A nanobody against a helical face of formate dehydrogenase

The surface covered in this study, on formate dehydrogenase from Ornithinimicrobiaceae, was almost entirely helical. It mixed alanine and leucine with glutamine, arginine and acidic residues, drawn from two separate stretches of the chain.

The target sequence, possibly one domain of the protein, was: MGEDIARAMAHHPPQRAAEEIATHIRKFWDPRMRSSIVGRVEAGEPMDDLLRAGVQLYRQGEIDRAEVAEPSGG

The starting binder, a nanobody of 121 residues, was: QWQLVESGGGLVQAGGSLRLSCTASGFTRRPAFMGWYRQTAGNEREWVALILSGGTTLYADSVKGRFTISRDNAKNTVYLQMNSLKPEDTAVYYCTAIILNSRTLRATQYWGQGTPVTVSS

A model of the two together, with the target as the first chain:
């Protein structure tokens, strides 16, 4: 799924493809799938560059959300 | 307010090298992407290279192997080392910064004013 989005977006600005991948991971992947793909990126495993960019955007978005103090916890 | 300050453009002979730099300041969050697009007269801007804060680099096929993008996260500065320049690389090079909204994962793209690069035959 993530790699399919990257392939379909190959003719468009790469940042848009990475955003779509990150959004897809956040919305549709379960926590174990998310942890697994983040772990693969951190380990330096080979993968498609757009997929890697999307996973890094997803991860950065989660870090940034956790750093924001929110009363309700969301 | 926010700024993107580009430098390093100029005139160079084919086969030569230039190094562009761009510093982002005044943004409320660190850019998720920084990099360059370029534009020739009468055409839309085309992407050249992007780098994420995590270090992943993305290159247009036309520049792979010749251009190298790097980033100094502490200074919010990105560099484009352009080697083996060709007349076809002649363009105005625009720095771009892309800020991520962490809640929506949507991003806003900001542009510098451009730095001209001319590669003569």
């Amino acid at each position: 799924m993530g790699e399919d989005i990257a392939r379909a977006m190959a003719h468009h600005p790469p940042q848009r493809a990475a955003e779509e991948i990150a959004t897809h991971i956040r919305k549709f992947w379960d926590p174990r799938m998310r942890s697994s793909i983040v772990g693969r990126v951190e380990a330096g495993e080979p993968m498609d560059d757009l997929l890697r960019a999307g996973v890094q955007l997803y991860r950065q978005g989660e870090i940034d959300r956790a750093e924001v103090a929110e009363p309700s916890g969301g | 307010q926010w700024q993107l300050v580009e430098s390093g453009g100029g005139l160079v002979q084919a086969g030569g090298s230039l190094r562009l730099s761009c510093t982002a300041s005044g943004f409320t969050r660190r850019p998720a992407f920084m990099g360059w697009y370029r534009q020739t007269a009468g055409n839309e801007r085309e992407w050249v290279a992007l780098i994420l804060s995590g270090g992943t680099t993305l290159y247009a096929d036309s520049v792979k192997g010749r251009f190298t993008i790097s980033r100094d996260n502490a200074k919010n500065t990105v560099y484009l080392q352009m080697n083996s320049l060709k007349p076809e690389d002649t363009a105005v090079y625009y720095c771009t910064a892309i800020i991520l909204n962490s809640r929506t994962l949507r991003a806003t793209q900001y542009w510098g004013q451009g730095t001209p690069v001319t590669v003569s035959s």

Binding was never measured, and every structure and outcome here was computed. Each mutant was made from the baseline, the best design up to that point, and compared with it. CDR1, CDR2 and CDR3 denote the nanobody's variable loops.

The first mutant, T56L+L58H in CDR2, was computed to be unfavorable. Neither it nor the starting design could be placed reliably on the target, so no contact could account for the difference.

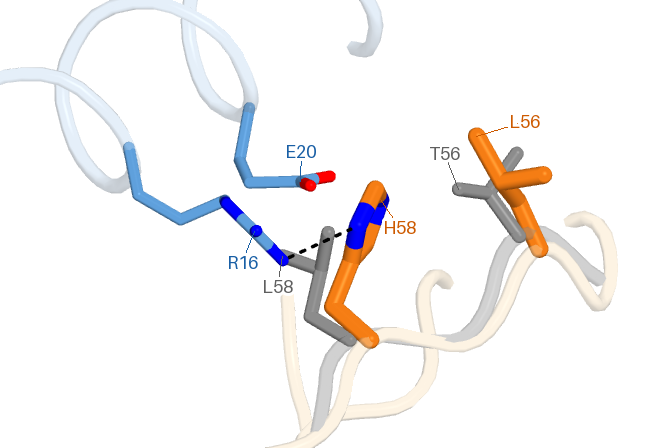
T56L+L58H is shown near target Arg16 and Glu20, with the old binder laid onto the new pose, old side chains gray, new ones orange and target residues blue. Each close-up shows one of several predicted models, with close polar atoms joined by dashes; some don't hold up in repeat predictions, and the text doesn't count them.

R103D+Q109R in CDR3 was inferior by the score. It reversed one charge and added a positive charge farther along the loop, and the binding position remained uncertain.

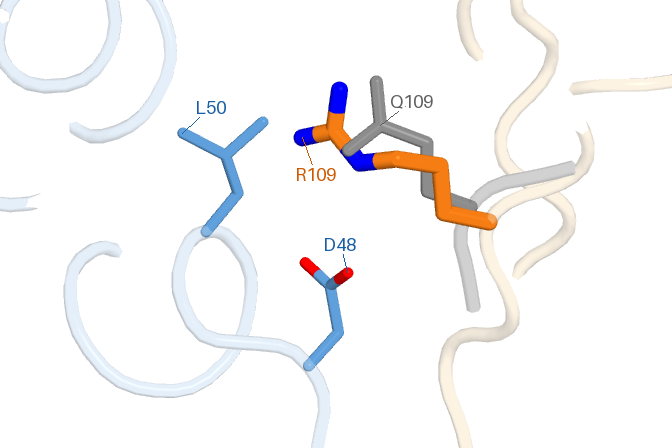
Q109R is shown near target Asp48 and Leu50, with the old binder superimposed on the new pose.

With R29I in CDR1, predicted affinity fell. A branched hydrocarbon had replaced a long, charged side chain, but there was no dependable interface from which to infer a cause.

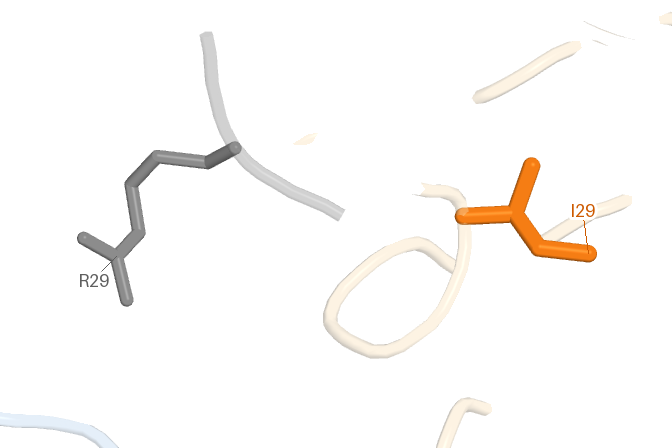
R29I is shown with the old binder laid onto the new pose and no target residue near enough to draw.

A32L+Q109R was predicted to be damaging. The CDR3 arginine, now paired with a bulkier CDR1 residue, again left the nanobody without a well-defined site.

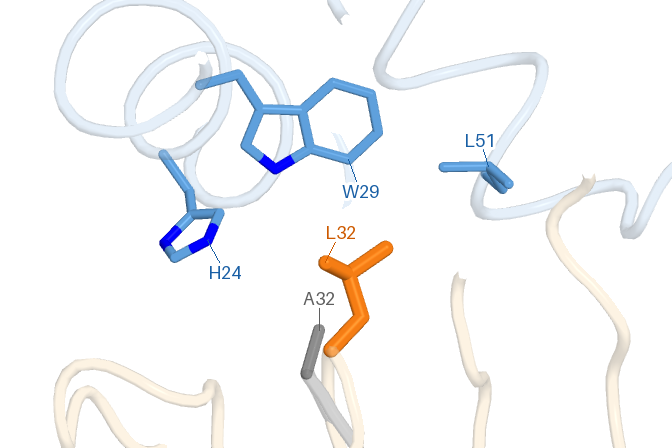
A32L is shown near target His24, Trp29 and Leu51, with the old binder overlaid on the new pose.

For L100N, predicted affinity was lower. This swap put a polar amide in place of a similarly sized nonpolar group in CDR3, and the complex was still too uncertain to interpret.

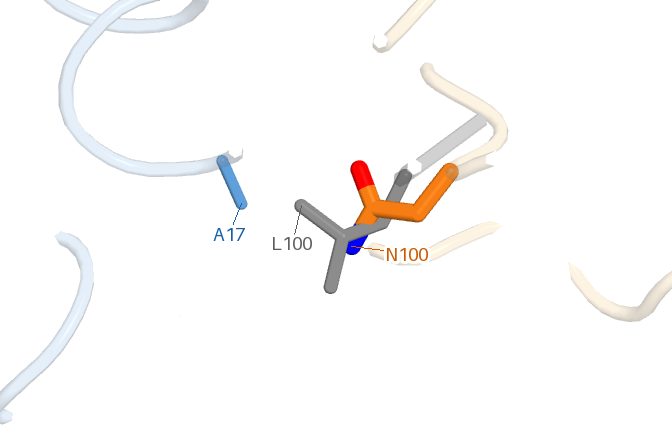
L100N is shown beside target Ala17, with the old binder superimposed on the new pose.

F33T+L100M was computed to be unfavorable. Removing an aromatic ring from CDR1 and putting a flexible methionine in CDR3 produced no credible docking, and the starting design remained the baseline.

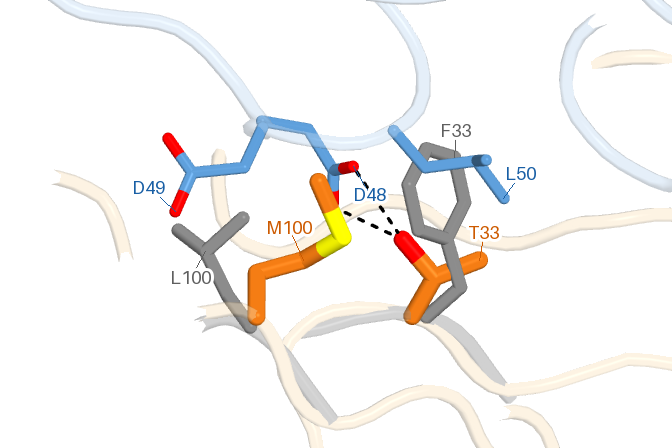
F33T+L100M is shown near target Asp48, Asp49 and Leu50, with the old binder laid onto the new pose.

With G54L+Q109N, predicted affinity rose sharply, and a defined interface emerged. In CDR2, Leu54 rested against target Gln56 and Arg59, while in CDR3, Asn109 hydrogen-bonded to target Gln15. Glutamine and arginine carry methylene groups beneath their polar tips, which a leucine can cover and a glycine cannot. Asparagine kept the amide of the old glutamine on a shorter stem. Either swap could have driven the gain, and both entered the baseline.

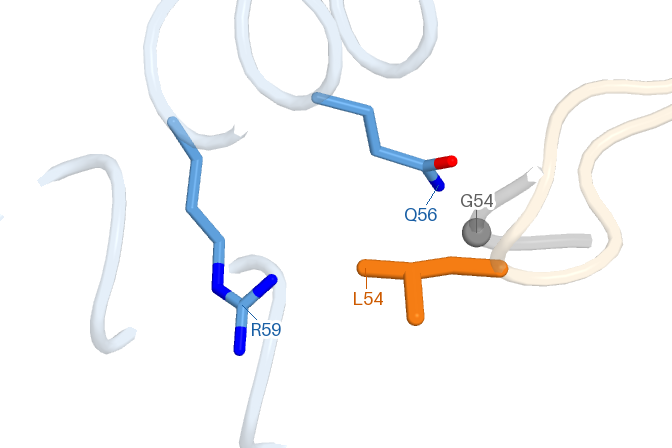
G54L is shown with target Gln56 and Arg59.

L105F in CDR3 was predicted to be severely damaging. The leucine had lain against target Ala22 and Arg26, whereas with phenylalanine the nanobody could no longer be positioned with confidence. Both side chains are hydrophobic, so the size or shape of the rigid ring was the likely problem.

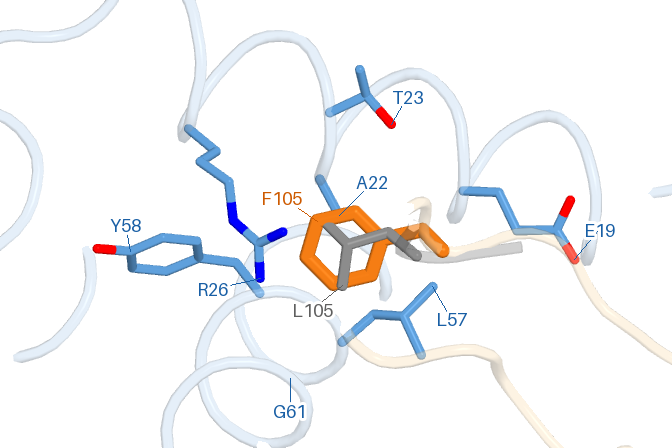
L105F is shown amid target residues including Glu19, Ala22, Arg26 and Leu57.

L54V+S102N was far inferior by the score. The shorter valine in CDR2 still met target Gln56 but no longer reached Arg59. In CDR3, Asn102 kept serine's backbone hydrogen bond to target Arg26 and added one to the backbone of target Asp64, yet gave up packing against Gly61 and Arg65. Lost packing at either position may have outweighed the new bond.

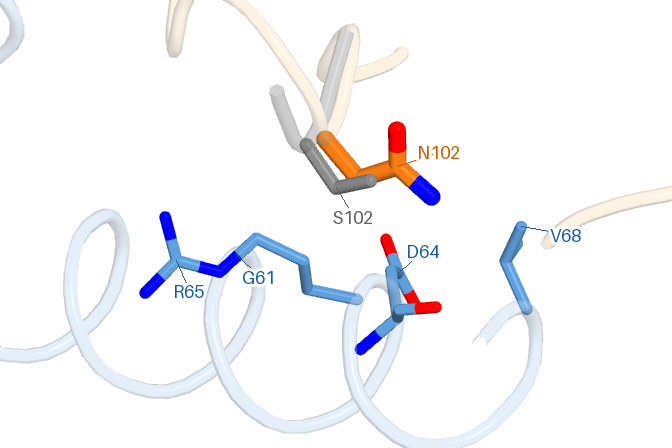
S102N is shown with target Gly61, Asp64, Arg65 and Val68.

Predicted affinity fell steeply with I98H+L105S. In the baseline's CDR3, Ile98 had leaned on target Gln15, and Leu105 on target Ala22 and Arg26. With more polar residues at both positions, the binding mode became uncertain. Loss of nonpolar contact was a plausible cause, although the two swaps could not be weighed separately.

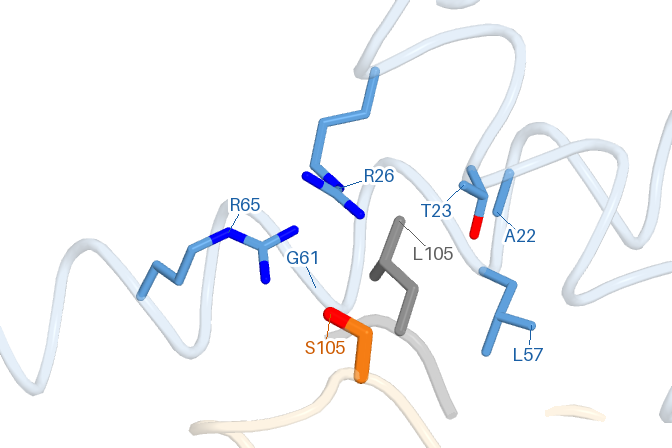
L105S is shown with target residues including Ala22, Thr23, Arg26 and Leu57.

A107L in CDR3 was computed to be highly favorable. Alanine had offered only a backbone hydrogen bond to target Glu19. Leucine lacked that bond in this model but packed against target Gln15, Glu19 and Leu57, spanning both stretches of the site and probably filling space that a methyl group left open. Elsewhere, framework Tyr37 gained a hydrogen bond to target Gln15, binder Leu54 reached target Gln60, and binder Gly55 formed a backbone hydrogen bond with target Gln56. The swap was carried forward.

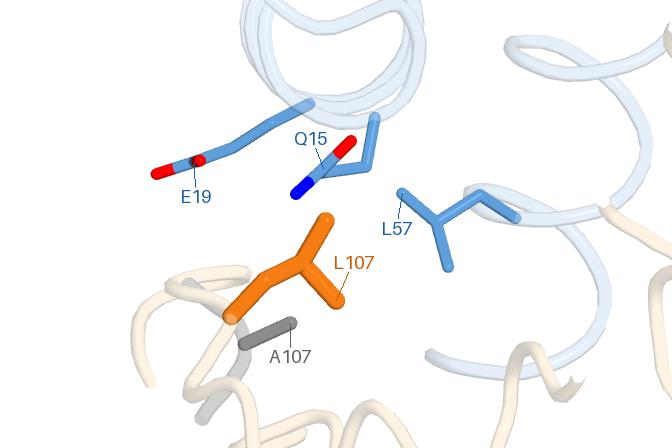
A107L is shown with target Gln15, Glu19 and Leu57.

For T56N+L107N, predicted affinity was much lower. Binder Asn107 made hydrogen bonds with target Gln15, Arg16 and Glu19, all involving backbone atoms, but the leucine's packing vanished. In CDR2, Asn56 still contacted target Arg52 and Gln56, while losing threonine's contact with Ala53 and its backbone bond to Gln56. Binder Leu54 and Gly55 also lost their backbone bonds to that glutamine, and Leu54 parted from target Gln60. The new polar contacts apparently did not repay these losses.

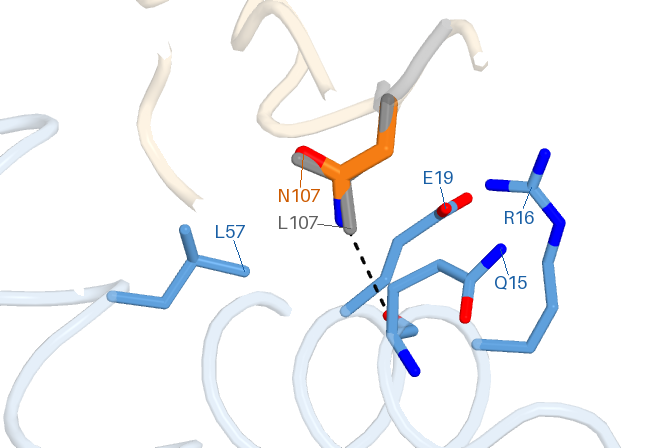
L107N is shown with target Gln15, Arg16, Glu19 and Leu57.

G55Q+T56S in CDR2 was superior by the score and became the baseline. Binder Gln55 only grazed target Gln56, without the backbone bond that glycine had made. Binder Ser56 retained threonine's hydroxyl, its hydrogen bonds to target Gln56 and its packing against Arg52, though not against Ala53. These local changes did not explain the gain. A subtle resettling may have helped, since binder Leu52 now reached target Leu57 and binder Leu107 made a backbone hydrogen bond to target Glu19.

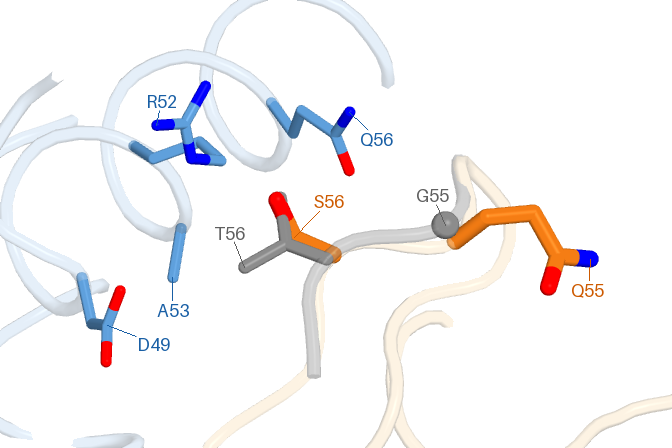
G55Q+T56S is shown with target Asp49, Arg52, Ala53 and Gln56.

L54G+L107A, which restored two starting residues, was computed to be strongly unfavorable. Binder Gly54 scarcely met target Gln56, where leucine had covered Gln56, Arg59 and Gln60, and binder Ala107 kept only the backbone bond to target Glu19. Framework Tyr37 lost its bond to target Gln15. A new salt bridge from binder Arg106 to target Glu20 was evidently no substitute.

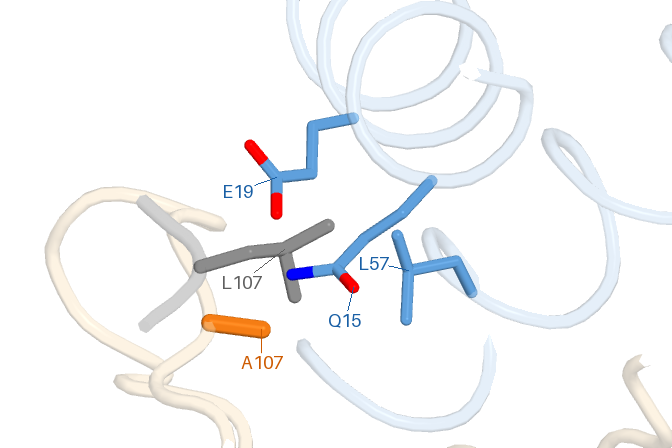
L107A is shown with target Gln15, Glu19 and Leu57.

L52H+T104L was predicted to be very damaging. In CDR2, Leu52 had covered target Ala53, Gln56 and Leu57, whereas histidine lay against Gln56 and Gln60 and left the nonpolar pair. Binder position 104 hardly engaged the target before or after, which cast suspicion on the histidine without isolating it. Binder Phe33 also traded target Gln15 for Ala53, binder Arg29 lost its salt bridge to target Glu67, and binder Leu54 lost its backbone bond to target Gln56.

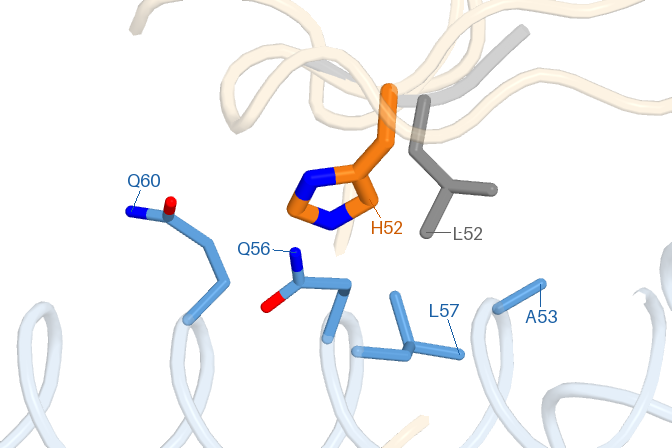
L52H is shown with target Ala53, Gln56, Leu57 and Gln60.

With L50H+Q55L in CDR2, predicted affinity fell. Histidine sat against target Gln15 as leucine had, and binder position 55 stayed at the fringe of the interface. However, binder Phe33 and Tyr37 both lost contact with that glutamine, suggesting that the new ring disturbed the residues gathered around it.

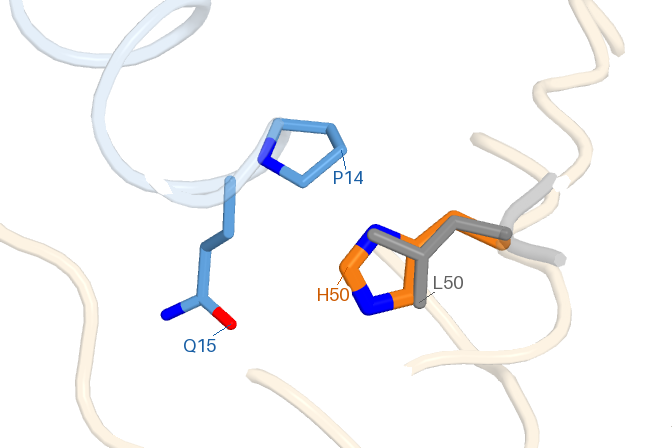
L50H is shown with target Pro14 and Gln15.

The best design overall was therefore G54L+G55Q+T56S+A107L+Q109N, with a confidently modelled interface and a predicted affinity far higher than that of the start.

Its sequence was: QWQLVESGGGLVQAGGSLRLSCTASGFTRRPAFMGWYRQTAGNEREWVALILSLQSTLYADSVKGRFTISRDNAKNTVYLQMNSLKPEDTAVYYCTAIILNSRTLRLTNYWGQGTPVTVSS

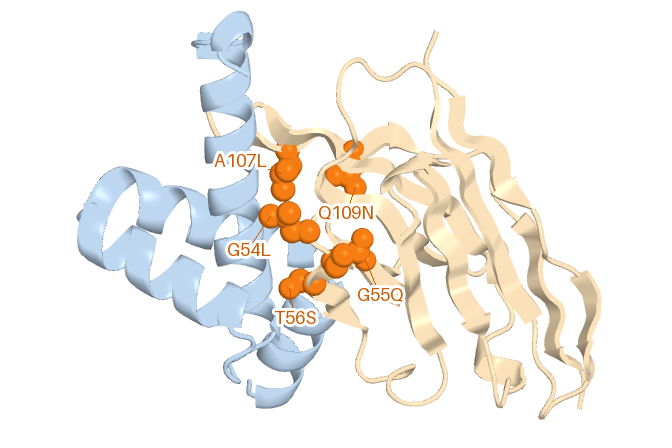
The whole final complex is shown with the target pale blue, the binder pale orange and the side chains that differ from the start as orange spheres.

On this target, the predictions favored leucine-sized aliphatic side chains laid over nonpolar patches and the stems of long polar residues. The clearest cases, each isolated by a single swap, were binder Leu107 across target Gln15, Glu19 and Leu57, and binder Leu105 against target Ala22 and Arg26. Paired swaps supported, less directly, binder Leu52 over target Ala53 and Leu57, and binder Leu54 over target Gln56, Arg59 and Gln60.

The favored model also surrounded target Gln15 with packing from binder Phe33, Leu50 and Ile98 and hydrogen bonds from binder Tyr37 and Asn109. It kept small hydroxyl residues at binder positions 56 and 102, facing target Gln56 and Gly61 respectively, and set binder Arg29 against the acidic target residues Asp64 and Glu67. The predictions disfavored phenylalanine at binder position 105, along with mutants that shortened the leucines at 54 and 107 or put polar residues at 50, 52, 98, 105 or 107. Where such packing was sacrificed, an added hydrogen bond or salt bridge did not restore predicted affinity.